Editing a nanobody against a polyketide cyclase family protein

The target is a protein from Pseudomonadota in the polyketide cyclase / dehydrase and lipid transport family. The binding site combines strands rich in nonpolar residues, a helix near the end of the chain, and neighboring loops.

Target sequence: MTMPLMDRLLPGVVTIKSGSLCNTLARRDLFIGICRSFAAANLETKMKNFDVQSIGFTVSAETAFDYISQPANLPKWTNAFSRADANSANLVTPNGEVSIGLQTVTSREAGSVDWLMTFPDGAVATAYSRITPNGADESIYSFVLMAPPVPLEALEGALEAQKVILATELEKLKGILAA

The binder is a 126-residue nanobody, starting from: QVQLQESGGGLVAAGGSLRLSCAASGNTSGIALMGWYRQAPGKERELVASIISSGSTRYADSVKGRFTISRDNAKNTVYLAMASLKPEDTAVYYCAALDSSSAFASYYPGGYKIYWGQGTQVTVSS

Both chains are numbered sequentially, with no antibody numbering scheme. All structures and binding effects here are computed, and would need experiments to confirm them.

Each round edits the baseline, the best design so far, and is compared with it. Edited positions are always the binder's, in its CDR3 loop unless noted, and the residues they contact are the target's. Edits come in groups, so no outcome can be pinned on just one.

1. Q: What do S to I at position 100, S to H at 101 and S to G at 106 do?

A: They are predicted to stabilize the complex, and become the baseline. Both S100 and S106 give up hydrogen bonds to target Q162, but I100 now lies against P148, A158, Q162 and I165. H101 keeps the backbone hydrogen bond to N79. Covering nonpolar surface may be worth more here than the serines' bonds.

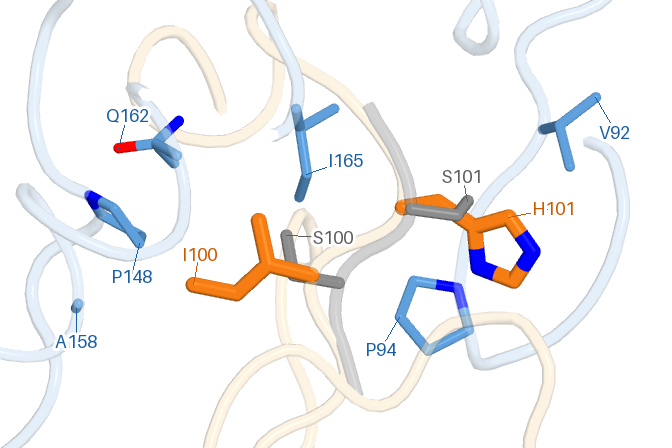
S to I at 100 and S to H at 101 near target P94, P148, Q162 and I165, with old side chains gray, new ones orange and target residues blue. Dashes in these pictures mark polar contacts in a single prediction; the description keeps to bonds found in a majority of the models.

2. Q: How about S to G at position 53 in CDR2, F to Y at 104 and Y to W at 108?

A: The predicted loss is large. No reliable pose emerges, so the new contacts are unknown. In the baseline, F104 fills a largely nonpolar pocket including target F81, W115 and F143, where an added hydroxyl could be hard to accommodate.

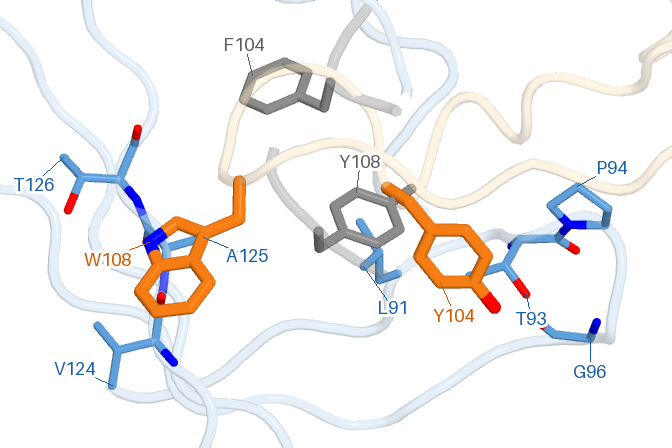
F to Y at 104 and Y to W at 108, overlaid on the baseline pose near target L91, T93 and A125.

3. Q: What follows from S to G at position 102, A to V at 103, Y to L at 112 and I to V at 114?

A: Predicted affinity is higher, and all these edits carry forward. A103 rested on target L166; V103 also reaches F143, L145 and I165, plausibly filling spare hydrophobic space. G102 makes only light contact, while L112 and V114 both meet V150. The gain comes despite losing Y112's hydrogen bond to the P149 backbone.

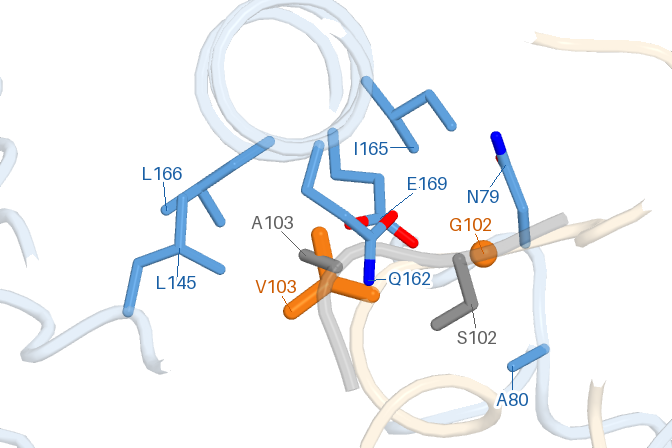
A to V at 103 and S to G at 102, beside target N79, L145, I165 and L166.

4. Q: And S to V at position 54 in CDR2, F to M at 104 and G to M at 106?

A: These are predicted to destabilize the complex. V54 adds contact with target V164, and M106 with P148 and Q162. M104 stays in the pocket but loses T78, and binder V103 loses its backbone hydrogen bond to Q162. A flexible methionine may fill the pocket less well than a flat ring.

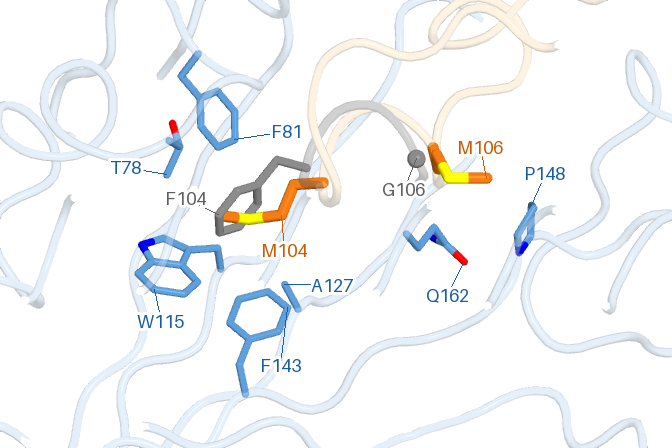
F to M at 104 and G to M at 106, with target F81, W115, P148 and Q162.

5. Q: What comes of D to I at position 99, Y to N at 107 and Y to D at 115?

A: Predicted affinity is essentially unchanged, so the baseline stays. I99 meets target P94 as D99 did, and position 115 had little contact to lose. N107 gives up the tyrosine's packing along the strands and its hydrogen bond to the V144 backbone. That ring may be dispensable, although a new bond from binder Y108 to target D121 could be compensating.

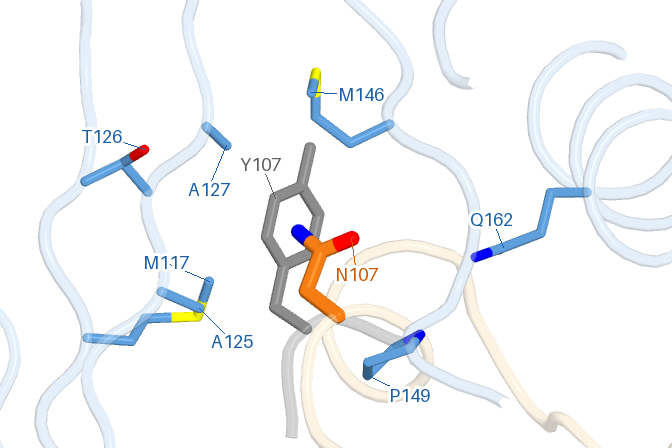
Y to N at 107, near target M117, A125, A127 and M146.

6. Q: What happens with F to W at position 104, G to Y at 111 and L to F at 112?

A: Predicted affinity is much lower. W104 reaches further, to target L74 and W77, Y111 finds L91, and F112 trades P149 for P148. Meanwhile binder V103 loses F143, E169 and its bond to Q162. The larger ring may be crowding its neighbor out of place.

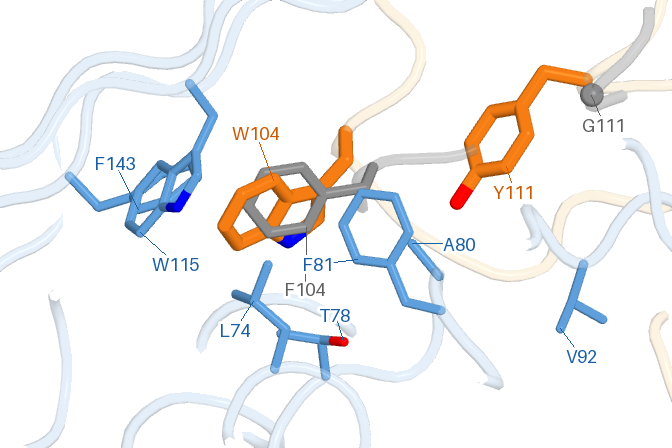
F to W at 104 and G to Y at 111, with target L74, F81, V92 and W115.

7. Q: How do A to P at position 32 in CDR1, I to L at 52 in CDR2, H to I at 101 and F to D at 104 fare?

A: They bring a large predicted loss. P32 settles against the target helix, L52 loses E160, and I101 bonds to N79 through its backbone. D104 retains only F81 from the pocket and sits near target E169. Lost hydrophobic packing and repulsion between like charges are likely costs.

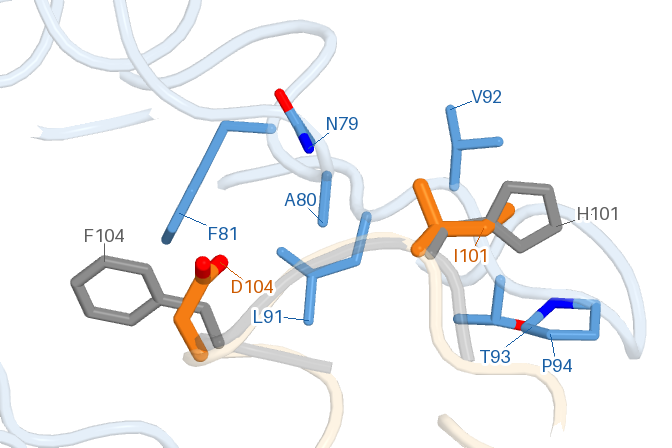
F to D at 104 and H to I at 101, near target N79, F81 and P94.

8. Q: What about G to S at position 102, Y to P at 108 and G to D at 110?

A: The set is predicted to destabilize the complex strongly. S102 adds contact with target A80, and D110 only skims the surface. Y108 covered L91, F119 and P120, whereas P108 merely brushes P149. Proline leaves that patch uncovered and may also distort the loop.

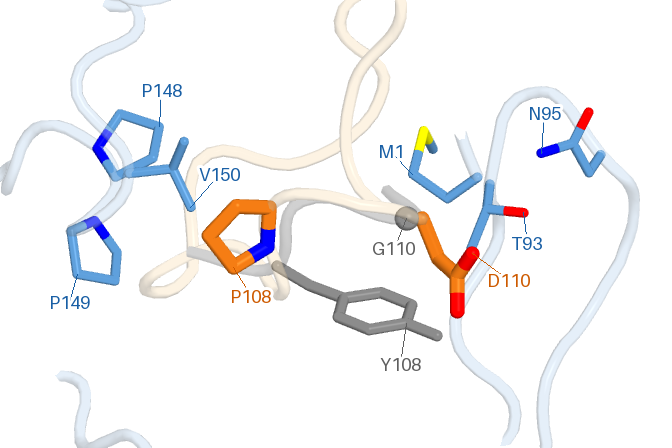
Y to P at 108 and G to D at 110 near target T93, N95 and P149, with the old binder overlaid on the new pose.

9. Q: Where do I to D at position 100, A to S at 105, P to A at 109 and L to F at 112 lead?

A: To a predicted loss. D100 hydrogen-bonds to target Q162 but gives up P148, and A109 lets go of P149. F112 adds P148, while S105 changes little. As in round 1, nonpolar packing seems to suit position 100 better than a polar bond.

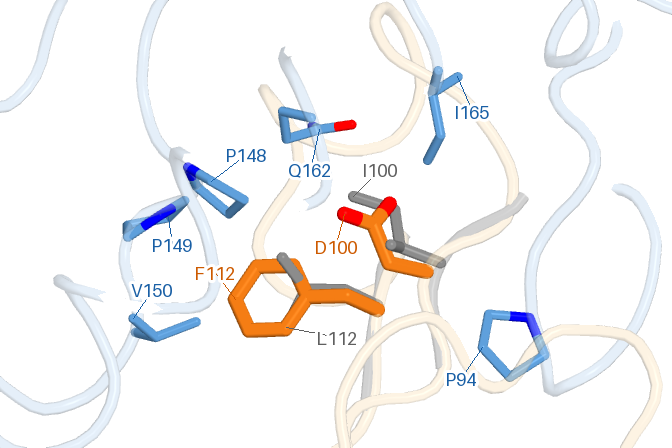
I to D at 100 and L to F at 112, around target P148, V150 and Q162.

10. Q: What is the effect of A to S at position 32 in CDR1, D to T at 99, V to F at 103 and F to Y at 104?

A: Predicted affinity is lower. S32 and T99 keep the old contacts, but F103 takes over much of the pocket, leaving target L145, I165 and L166. Y104 moves out toward L91 and bonds to the V92 backbone. The pocket still holds a ring, apparently at the expense of the patch valine covered.

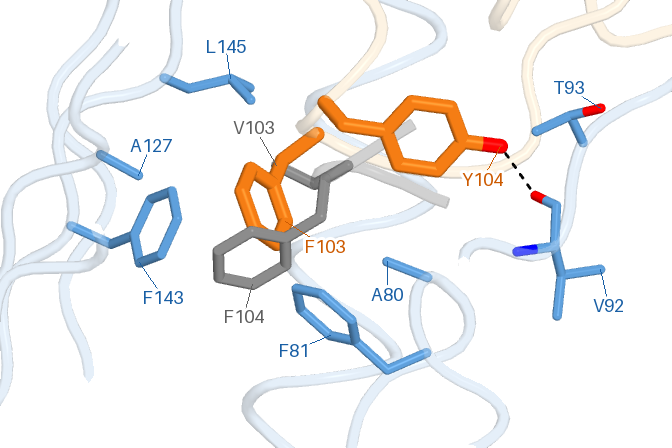
V to F at 103 and F to Y at 104, with target F81, V92, F143 and L145.

11. Q: How do S to T at position 53 in CDR2, D to V at 99, Y to L at 107 and Y to F at 108 compare?

A: They give a predicted gain and form the new baseline. T53 grazes target V164, and V99 stays on P94. L107 keeps only A125, while F108 holds L91 and F119, leaves P120, and adds M117, A123, V124 and A125. With no hydroxyl and a smaller neighbor, the ring can probably settle further onto the strands.

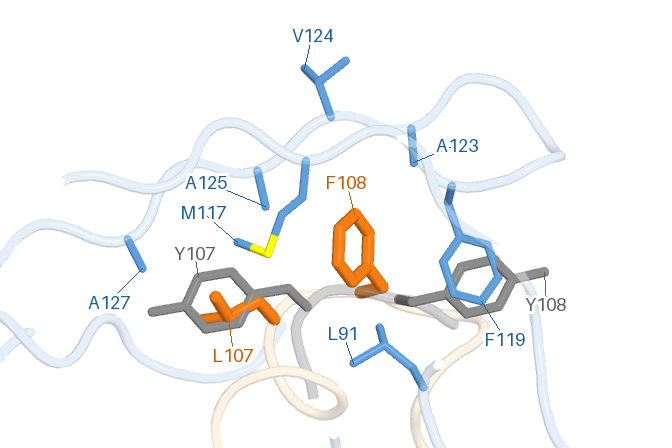
Y to F at 108 and Y to L at 107, against target L91, M117, F119 and A125.

12. Q: What do R to N at position 58 in CDR2, H to S at 101, V to I at 103 and L to Y at 112 yield?

A: The complex is predicted to be less stable. I103 keeps valine's hydrophobic partners, and Y112 adds hydrogen bonds to target N95 and P149. However, N58 loses the salt bridge to E156, and S101 swaps packing along V92 to P94 for a backbone bond at V92. Those losses may outweigh the new bonds.

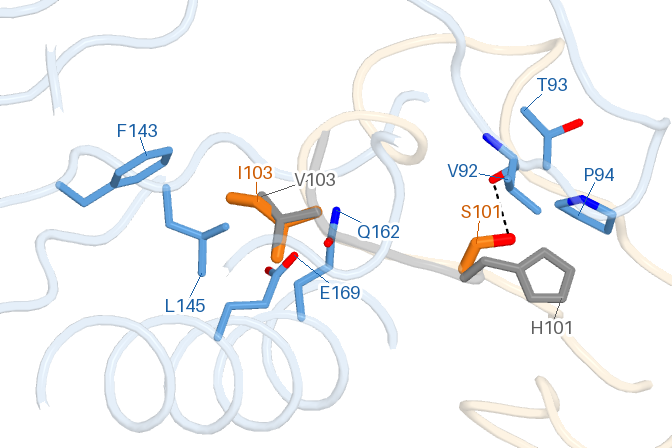
V to I at 103 and H to S at 101, near target V92, P94, F143 and L145.

13. Q: What about A to F at position 32 in CDR1, R to N at 58 in CDR2, L to F at 98 and F to K at 104?

A: Predicted affinity falls sharply. The binder shifts, with F32 and F98 meeting target A154 and N58 losing the E156 salt bridge. K104 has no lasting target contact, consistent with the high cost of burying a charge in a nonpolar pocket.

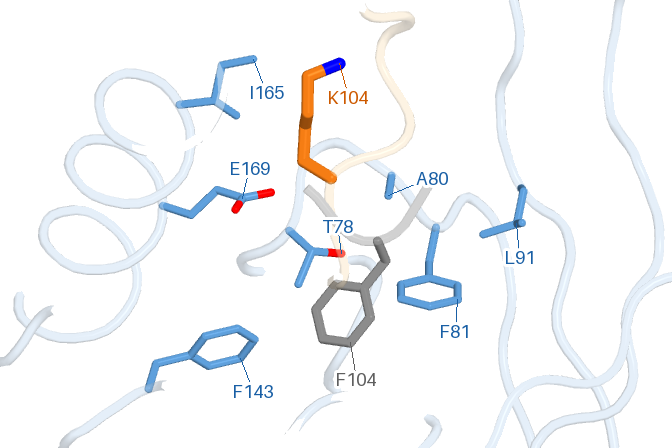
F to K at 104, with target T78, F81, F143 and E169.

14. Q: What results from H to N at position 101, P to W at 109, G to N at 111 and V to L at 114?

A: A large predicted loss, with a shifted pose. N101 bonds to the target's V92 backbone, W109 adds R27, N111 meets T93, and L114 stays clear. Binder R58 loses its salt bridge and V103 loses I165 and E169. Replacing a proline and a glycine may reshape the loop.

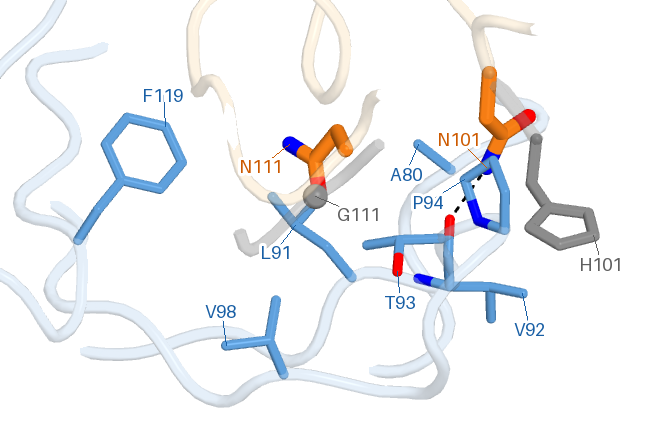
H to N at 101 and G to N at 111, beside target V92, T93 and P94.

15. Q: And I to T at position 100, G to A at 102, F to S at 108 and K to R at 113?

A: These are predicted to destabilize the complex greatly. The pose moves, A102 meets target N79 and A80, and R113 loosens from P94. T100 trades its packing for a bond to Q162, and S108 retains only F119. Small polar side chains probably leave too much nonpolar surface bare.

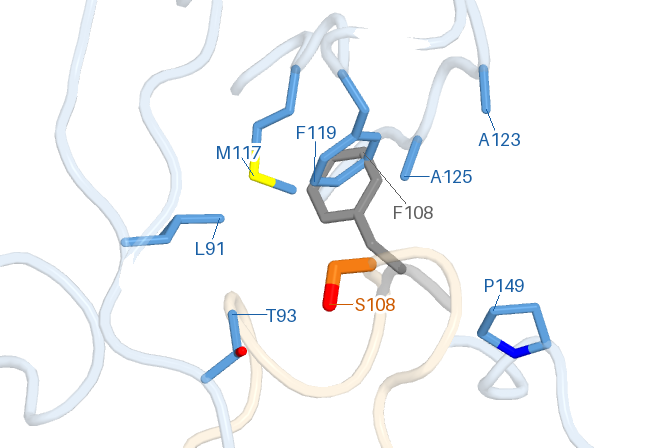
F to S at 108, with target L91, M117, F119 and A125.

16. Q: How does the design respond to F to M at position 104, F to W at 108 and G to P at 111?

A: Predicted affinity is far lower. M104 again loses target T78, and P111 meets T93. W108 gains a hydrogen bond to D121 but abandons M117 and A123 to A125, suggesting it cannot sit where phenylalanine does.

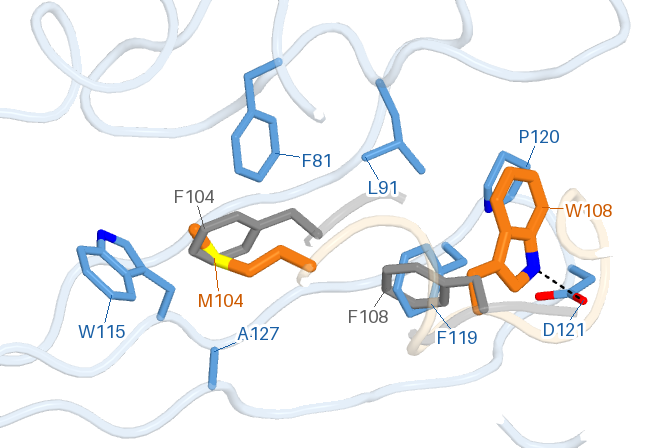
F to M at 104 and F to W at 108, near target F81, W115, F119 and D121.

17. Q: What do I to T at position 52 in CDR2, F to Y at 108 and G to A at 111 bring?

A: The predicted loss is large. T52 keeps target E160 and A161, and A111 meets T93. Y108 turns toward P120 and D121, giving up the strand contacts F108 had added. Earlier baselines tolerated tyrosine here, so that alone may not explain the size of the drop; losing glycine at 111 could contribute.

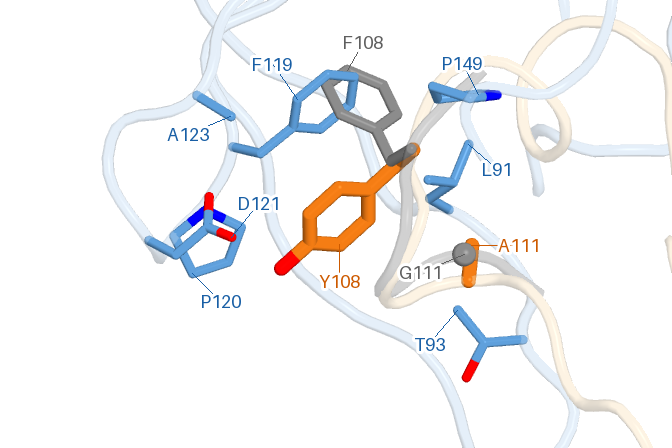
F to Y at 108 and G to A at 111, with target L91, T93, F119 and D121.

The best design comes from round 11 and carries the edits of rounds 1, 3 and 11. Its predicted affinity is far higher than the starting design's, and its interface is modelled with confidence.

Final sequence: QVQLQESGGGLVAAGGSLRLSCAASGNTSGIALMGWYRQAPGKERELVASIITSGSTRYADSVKGRFTISRDNAKNTVYLAMASLKPEDTAVYYCAALVIHGVFAGLFPGGLKVYWGQGTQVTVSS

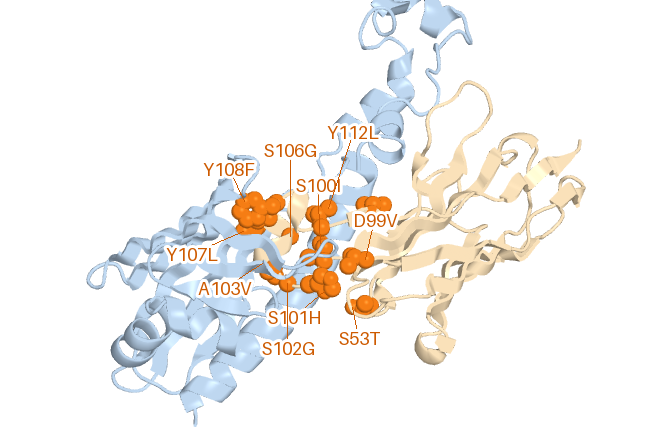
The final complex, with the target pale blue, the binder pale orange and side chains that differ from the start as orange spheres.

What does this target want from a binder? The predictions favor a CDR3 with well-fitted hydrophobic side chains. Phenylalanine at binder position 104 fills the pocket of target F81, W115 and F143, and every round replacing it shows a predicted loss. A compact branched residue at 103 covers target L145, I165 and L166, and isoleucine at 100 spans P148 and I165. Phenylalanine at 108, beside leucine at 107, lies on the strands around target M117, F119 and A125.

Around that core, the predictions favor keeping binder H101 against target V92 to P94, binder P109 and L112 near target P149, and binder R58 paired with target E156. Glycine at 111 also looks worth keeping, though it never changes alone. They disfavor charge at 104, larger rings at 104 or 108, and trading hydrophobic packing at 100 or 108 for a hydrogen bond.